# Reading an interface: a minibinder against galactoside O-acetyltransferase

Target sequence, from galactoside O-acetyltransferase: MLDSKIRLENFDSGKGYSKGANYLTIVGWYVIKWLFFLTSVPYPSGLKVFLLKLFGAKAGKGIIIKPKVNIHMPWRIEIGDYAWIGEEVFILNFEQVTIGNNVCISQRAFLCGGNHDYLDPGFMYRNGPIVVRDGAWVGASCFIGPNVVIGIDAVVSAGSVVTKSVSANGIYKGNPAEFVKKRWD

Starting binder, 65 residues: GFEDITPDMDPLEQRARYLRLFAYDPEGRRFFRGFLRALGFSPEAREAFDRMLPELLEKAREALR

Co-folded model of the target and the binder:
């Protein structure tokens, strides 16, 4: 008789995962995020960047952050100069997320730094960092998985699912995302 | 007061009412200043935030129109 192998009761949230901040900081970020980020009110991007930096983010100048942007752990994000983060972008950064200069992350893109090992009965975390290099464009509603590097000036077309790194100067599309052509000659 | 803000009200209105309490209500102001202090904000950062609250409230009101 075959029984299910999955045992979620054995999941240990403390293994393969660290919050990287004390409890008061985590709760405080939740409150600040609810008030100023997770709202349709278009509070100034300067305020949002200031708040991110107060909670440990590194951030450059000229950054645009649209309404309803959800950044899970500001102490694990770096955002370069003139980056655009579109409406309803979700950055689930259980590990470091690095966004370079002149990057555009379009609306509803999901930068997902979290995963689980489907071959582990205890369902352990398989988290990893995400890097979006300078000049890259992540299209609307894209999924970017953990341990992915989006190369310099790469384009990920809207709706793509990216589970492997993409080359600099490449245009990628689909689920899974595949190389289409070079962006620049 | 705080008791006038209910979980079933419109979320934009709910947040605007909290900002109003933090900006103008004596008890709300004490609460919010204490919250920022507990997070480790400097006295200068807390004062700057306190000055910004009326402007942030006005933006929230504009969004509700």

The site on the target is mostly hydrophobic. Its helices present side chains such as Leu24, Trp34, Leu35, Phe36, Leu47, Leu51 and Phe55, and a loop runs from Leu38 to Pro44. The binder faces this surface with three helices.

All structures and effects described here come from computation, and none from experiment. Each step mutates the baseline, meaning the best binder so far, and is compared with it.

## Step 1: Arg15→His

Problem: Arg15, in binder helix 1, hydrogen-bonds to the backbone of target Trp34 and Leu38 and lies against Trp34, Leu35 and Thr39. What does histidine do here?

Solution: Predicted binding is reduced, so the baseline stays. His15 hydrogen-bonds to target Tyr43 and the Leu35 backbone, which apparently does not make up for arginine's original bonds.

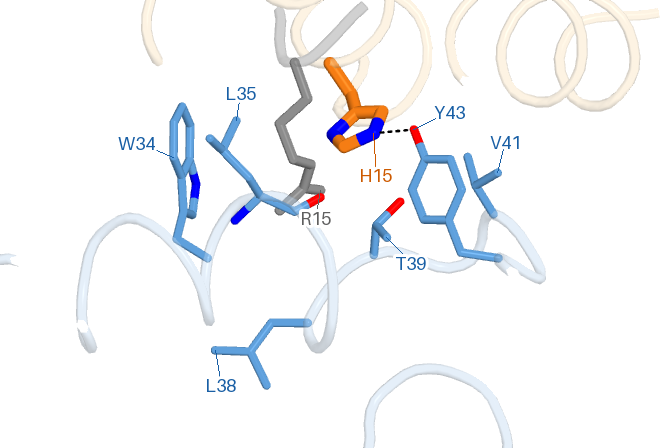
Arg15→His, with the old side chain gray, the new one orange, and target residues including Trp34, Leu35, Leu38 and Tyr43 blue. Here and below, any dashes link polar atoms that lie close in one sampled model; the description keeps to bonds found in a majority of the models.

## Step 2: Phe22→Val

Problem: Phe22, in helix 1, only grazes target Leu35. How does the smaller valine fare?

Solution: It is predicted to strengthen binding and enters the baseline. Val22 has no steady target contact, but binder Tyr18 and Leu19 now reach target Leu35, and binder Phe49 replaces Phe35 against target Ile32. Removing the ring may let its neighbours settle differently.

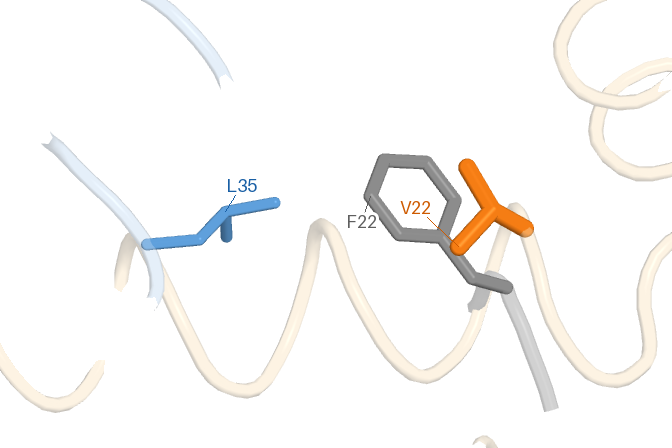
Phe22→Val beside target Leu35.

## Step 3: Phe32→Trp

Problem: Phe32, in helix 2, makes no lasting contact with the target. What follows from enlarging it to tryptophan?

Solution: Predicted binding is sharply reduced. Trp32 reaches target Leu35, while binder Gln14 loses target Trp34. The larger ring may displace helix 1, so an added contact need not be a net gain.

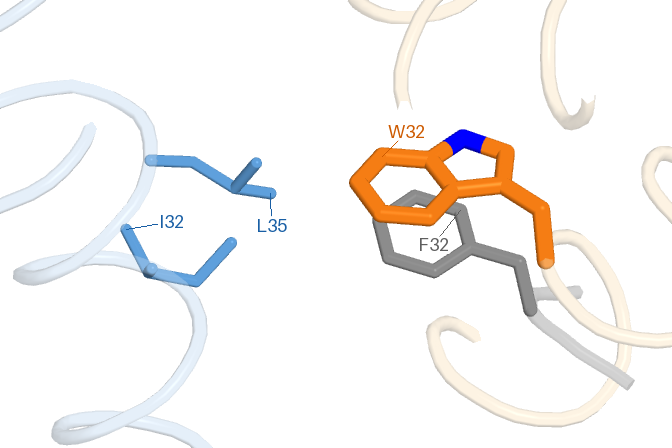
Phe32→Trp with target Ile32 and Leu35.

## Step 4: Leu39→Ala

Problem: Leu39, in helix 2, rests against target Leu24, Gly28 and Phe55. What happens with alanine?

Solution: The mutation is predicted to destabilize the complex greatly, and the binder cannot be placed reliably. Glycine has no side chain, so target Gly28 probably leaves a hollow that leucine fills and alanine cannot.

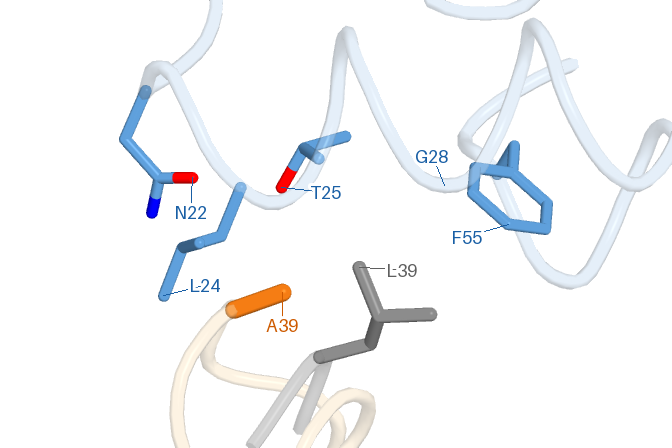
Leu39→Ala near target Leu24, Gly28 and Phe55.

## Step 5: Tyr18→Met and Leu56→Ala

Problem: Tyr18, in helix 1, touches target Trp34 and Leu35. Leu56, in helix 3, touches target Phe36, Tyr43 and Leu47. What if they become methionine and alanine, respectively?

Solution: Together they are predicted to weaken binding substantially. Met18 keeps target Leu35 but loses Trp34, and Ala56 touches target Pro44 and Leu47 but neither aromatic ring. Lost aromatic packing is a plausible cause, though other contacts also shift and neither mutation is isolated.

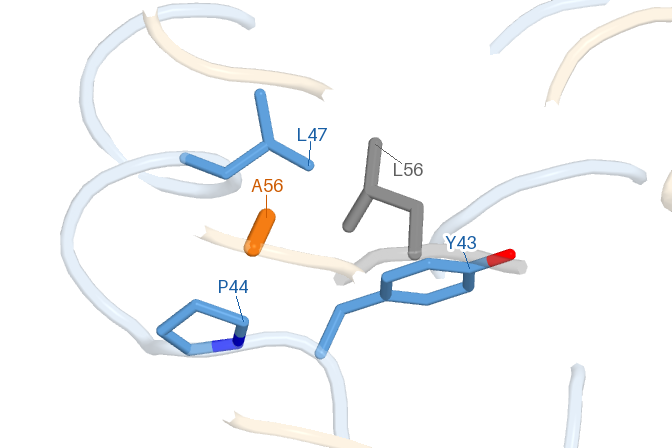
Leu56→Ala with target Tyr43, Pro44 and Leu47, the old binder superimposed on the new pose.

## Step 6: Arg15→Met

Problem: Arg15 both packs against the target and bonds to its backbone at Trp34 and Leu38. How does long, uncharged methionine compare?

Solution: Predicted binding is greatly reduced, and no dependable bound arrangement emerges. Methionine resembles arginine's nonpolar stem but cannot donate side-chain hydrogen bonds, which likely anchor helix 1.

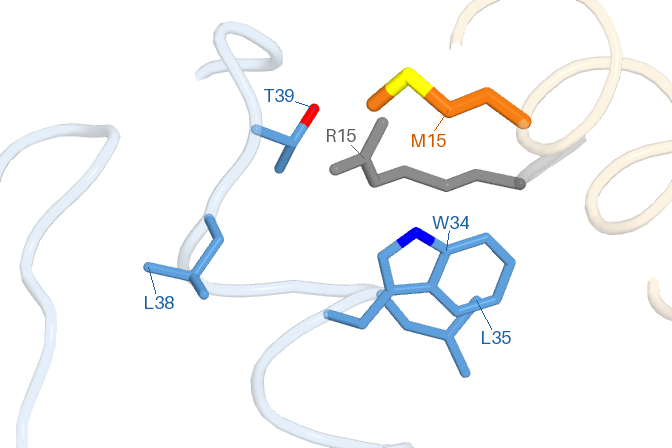
Arg15→Met overlaid on the earlier design's pose, with target Trp34, Leu35, Leu38 and Thr39.

## Step 7: Phe49→Glu

Problem: Phe49, in helix 3, sits among target Ile32, Phe36 and Leu51. What is the effect of glutamate?

Solution: It is predicted to destabilize the complex severely, leaving the binder's position uncertain. The likely cost is burying a charge among hydrophobic side chains that cannot replace the water around it.

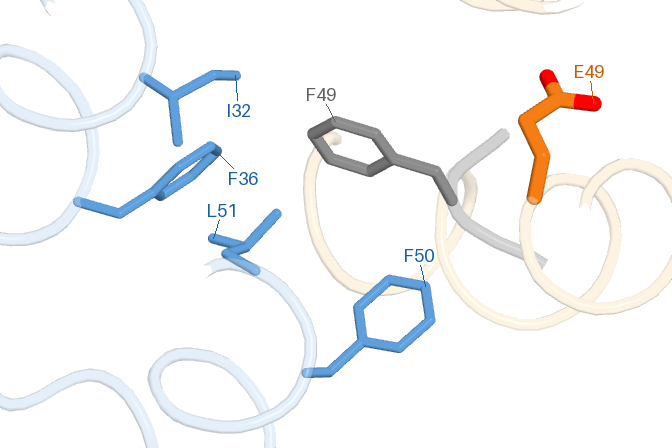
Phe49→Glu overlaid on the earlier design's pose, with target Ile32, Phe36, Phe50 and Leu51.

## Step 8: Glu3→Ala and Phe49→Leu

Problem: Glu3 lies in a binder loop without steady target contact, while Phe49 meets target Ile32, Phe36 and Leu51. How do alanine at 3 and leucine at 49 perform together?

Solution: Predicted binding is much reduced. The modelled complex is too uncertain for contacts to explain why, and the loss cannot be assigned to either mutation alone.

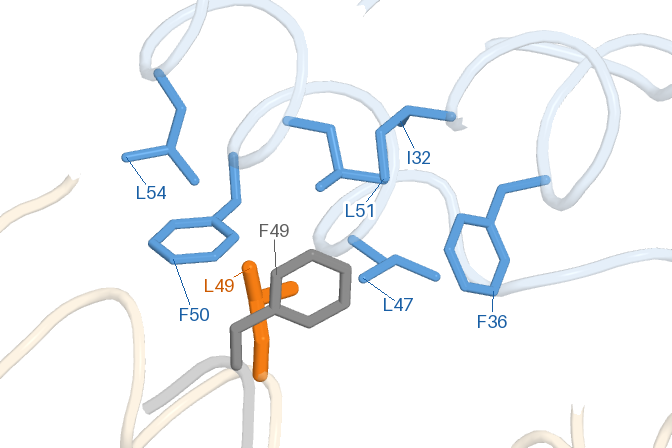
Phe49→Leu among target Ile32, Phe36, Phe50 and Leu51.

## Step 9: Tyr18→Trp

Problem: Tyr18 leans on target Trp34 and Leu35. What does a larger aromatic side chain do?

Solution: Tryptophan is predicted to weaken binding markedly, with no trustworthy placement of the binder. Its double ring may be too bulky for the space beside target Trp34.

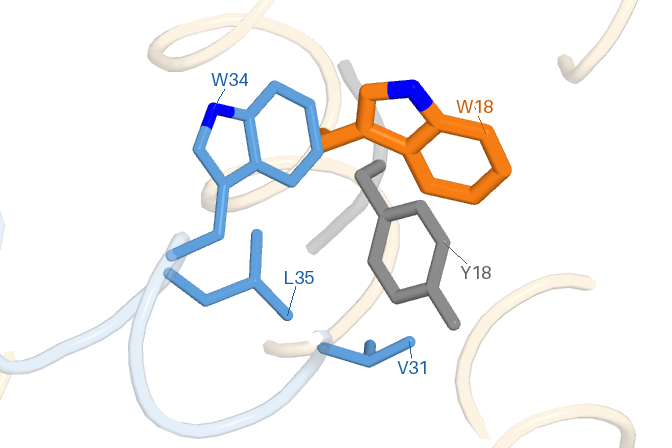
Tyr18→Trp with target Val31, Trp34 and Leu35.

## Step 10: Lys59→Met

Problem: Lys59, in helix 3, lies along Tyr43 and Pro44 of the target loop. What changes with methionine?

Solution: The mutation is predicted to stabilize the complex, and Met59 joins Val22 in the baseline. It touches the same target residues, probably suiting their rings by keeping a flexible chain while shedding the charge.

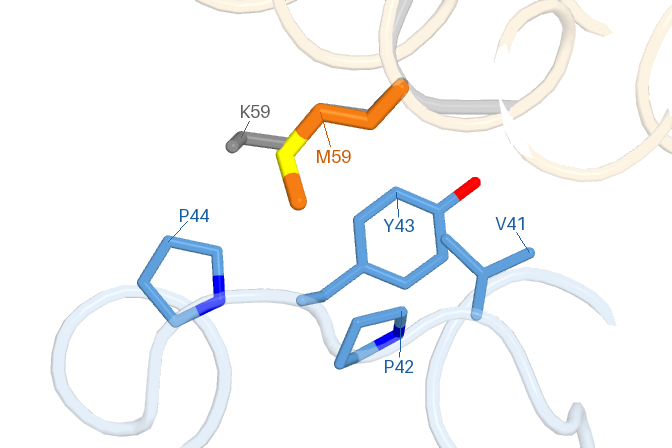
Lys59→Met beside target Tyr43 and Pro44.

## Step 11: Met59→Phe

Problem: Met59 now covers target Tyr43 and Pro44. How does phenylalanine compare?

Solution: Predicted binding is strongly reduced, although Phe59 keeps both partners and adds target Pro42. The contacts do not explain this; perhaps a rigid ring adapts less well to the loop.

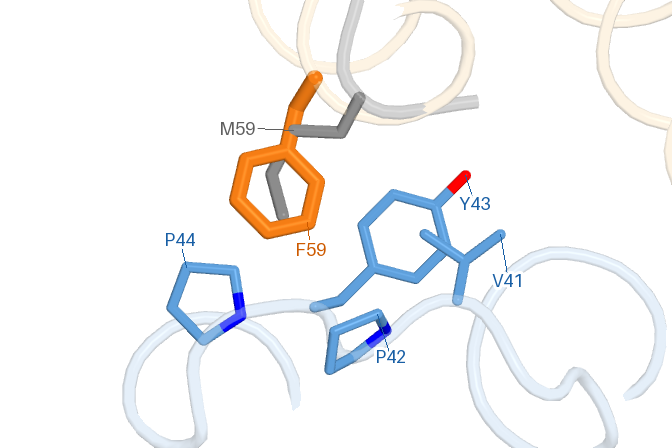
Met59→Phe with target Pro42, Tyr43 and Pro44.

## Step 12: Tyr18→Asn

Problem: Suppose Tyr18, against target Trp34 and Leu35, becomes the small, polar asparagine. What results?

Solution: This is predicted to weaken binding greatly, and the bound geometry becomes unclear. Asparagine presumably lacks the broad surface needed to cover those hydrophobic residues.

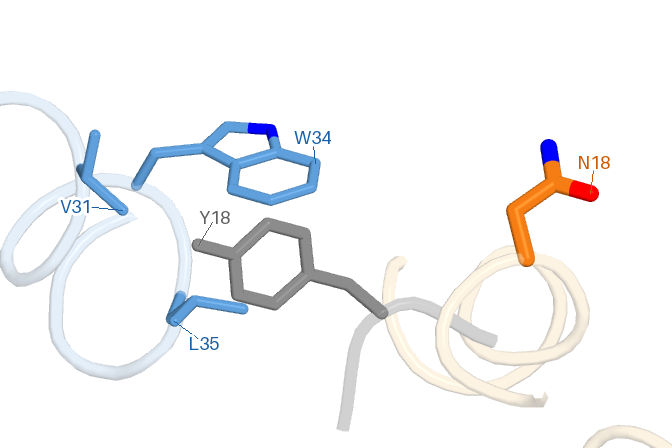
Tyr18→Asn overlaid on the earlier design's pose, with target Val31, Trp34 and Leu35.

## Step 13: Tyr18→Phe and Leu39→Phe

Problem: Tyr18 contacts target Trp34 and Leu35, and Leu39 contacts target Leu24, Gly28 and Phe55. What if both become phenylalanine?

Solution: The pair is predicted to destabilize the complex considerably. Both keep their partners and Phe39 adds target Thr25, but binder Phe49 loses target Ile32 and Leu51, and binder Met52 loses target Phe50. Bulk at 39 may shift the binder, though the missing hydroxyl at 18 could also matter.

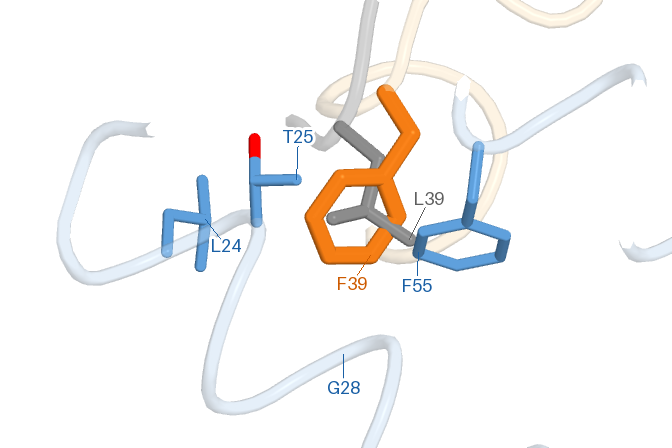
Leu39→Phe with target Leu24, Thr25, Gly28 and Phe55.

## Step 14: Val22→Phe and Phe49→Leu

Problem: Val22 has no regular partner on the target, while Phe49 touches target Ile32, Phe36 and Leu51. What comes of restoring phenylalanine at 22 with leucine at 49?

Solution: Predicted binding is improved, so the baseline now carries Phe22, Leu49 and Met59. Leu49 sits against target Phe50 and Leu51, binder Phe35 regains target Ile32, and binder Ala45 reaches target Leu54. Phe22 again brushes target Leu35, which binder Tyr18 and Leu19 release.

Valine was favoured at 22 in step 2, and Leu49 fared poorly alongside Val22 and Ala3 in step 8. Positions 22 and 49 may therefore be coupled, preferring one ring between them, although neither mutation here can be credited alone.

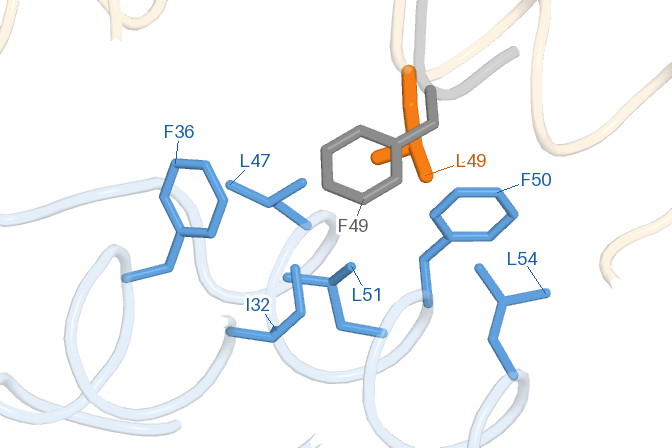
Phe49→Leu with target Ile32, Phe36, Phe50, Leu51 and Leu54.

## Step 15: Met52→Leu

Problem: Met52, in helix 3, meets target Leu47 and Phe50. What does leucine do there?

Solution: Predicted binding is essentially unchanged, and the baseline keeps Met52. Leu52 only skims target Leu47, suggesting that close packing here contributes little.

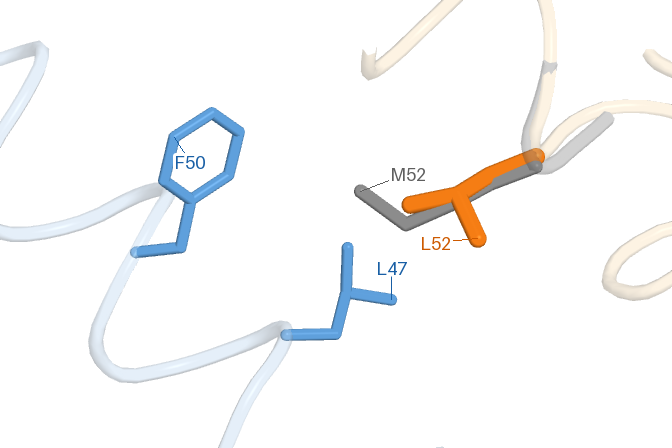
Met52→Leu beside target Leu47 and Phe50.

## Step 16: Leu12→His and Arg15→Phe

Problem: Leu12, in helix 1, lightly touches target Thr39, Ser40 and Val41, and Arg15 bonds to the target backbone nearby. How do histidine at 12 and phenylalanine at 15 fare?

Solution: They are predicted to weaken binding severely, and no reliable complex forms in the model. Losing arginine's hydrogen bonds would fit step 6, but His12 may contribute too.

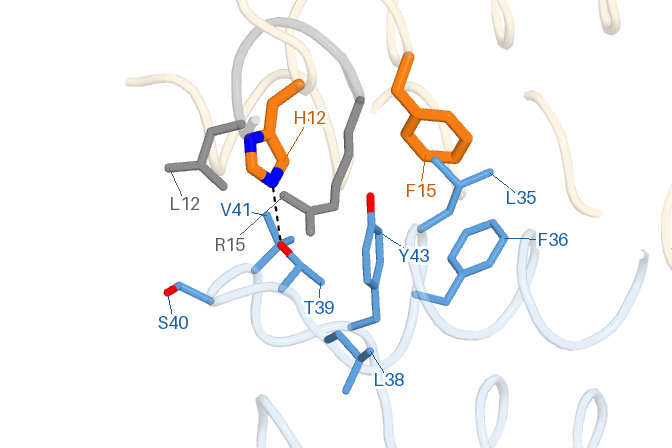
Leu12→His and Arg15→Phe near target Leu35, Leu38, Thr39, Ser40 and Val41.

## Step 17: Leu39→Phe

Problem: Leu39 still lies against target Leu24, Gly28 and Phe55. What does phenylalanine do as a single mutation?

Solution: Predicted binding is greatly reduced. Phe39 trades target Phe55 for Val27, and binder Met52 loses target Phe50. Taken with the alanine result, this suggests a space sized for leucine.

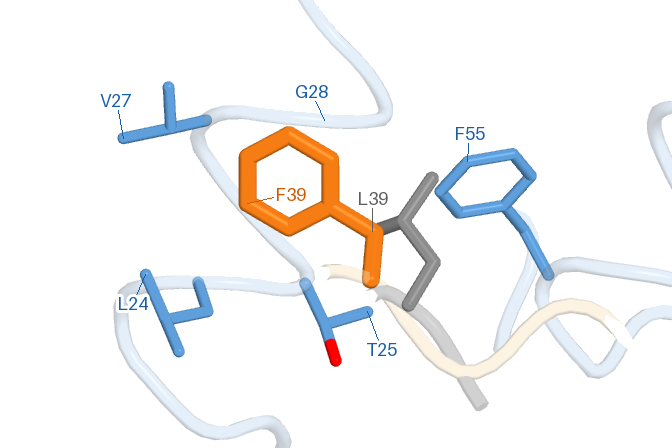
Leu39→Phe with target Leu24, Val27, Gly28 and Phe55.

## Step 18: Arg15→His

Problem: Arg15 retains its bonds to the backbone of target Trp34 and Leu38. How does histidine fare on the present baseline?

Solution: It is predicted to destabilize the complex strongly. His15 again bonds to target Tyr43 and the Leu35 backbone, and this time binder Gln14 also loses target Trp34. Histidine probably lacks the reach to reproduce arginine's bonds.

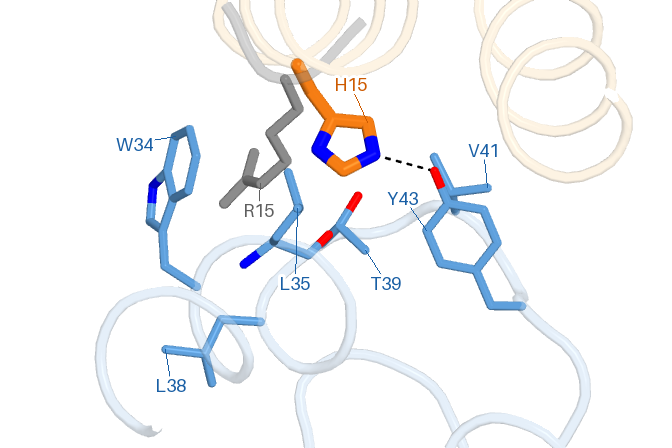
Arg15→His with target Trp34, Leu35, Leu38 and Tyr43.

## What this target wants from a binder

The best design overall is that of step 14: GFEDITPDMDPLEQRARYLRLFAYDPEGRRFFRGFLRALGFSPEAREALDRMLPELLEMAREALR

It differs from the start by Phe49→Leu and Lys59→Met, and its predicted binding is greatly improved.

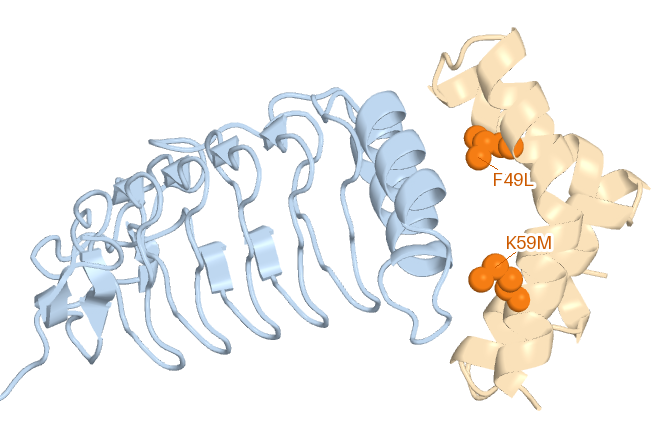
The final complex, with the target pale blue, the binder pale orange, and the changed side chains Leu49 and Met59 as orange spheres.

The predictions favour a closely fitted hydrophobic face with a polar anchor. On binder helix 1, that means arginine at 15 to hydrogen-bond to the target backbone and tyrosine at 18 against target Trp34. On helix 2, it means leucine at 39 over target Gly28. On helix 3, they favour leucine at 49 against target Phe50 and Leu51 when binder Phe22 is present, and flexible, uncharged methionine at 59 along the target loop. Binder Leu19, Phe35, Phe41 and Leu56 extend the modelled face, though none is tested alone, and position 52 accepts methionine or leucine.

The predictions disfavour replacing binder Arg15 or Tyr18, burying a charge at 49, shrinking or enlarging Leu39, and adding aromatic bulk at 32 or 59, even where the larger side chain touches more of the target.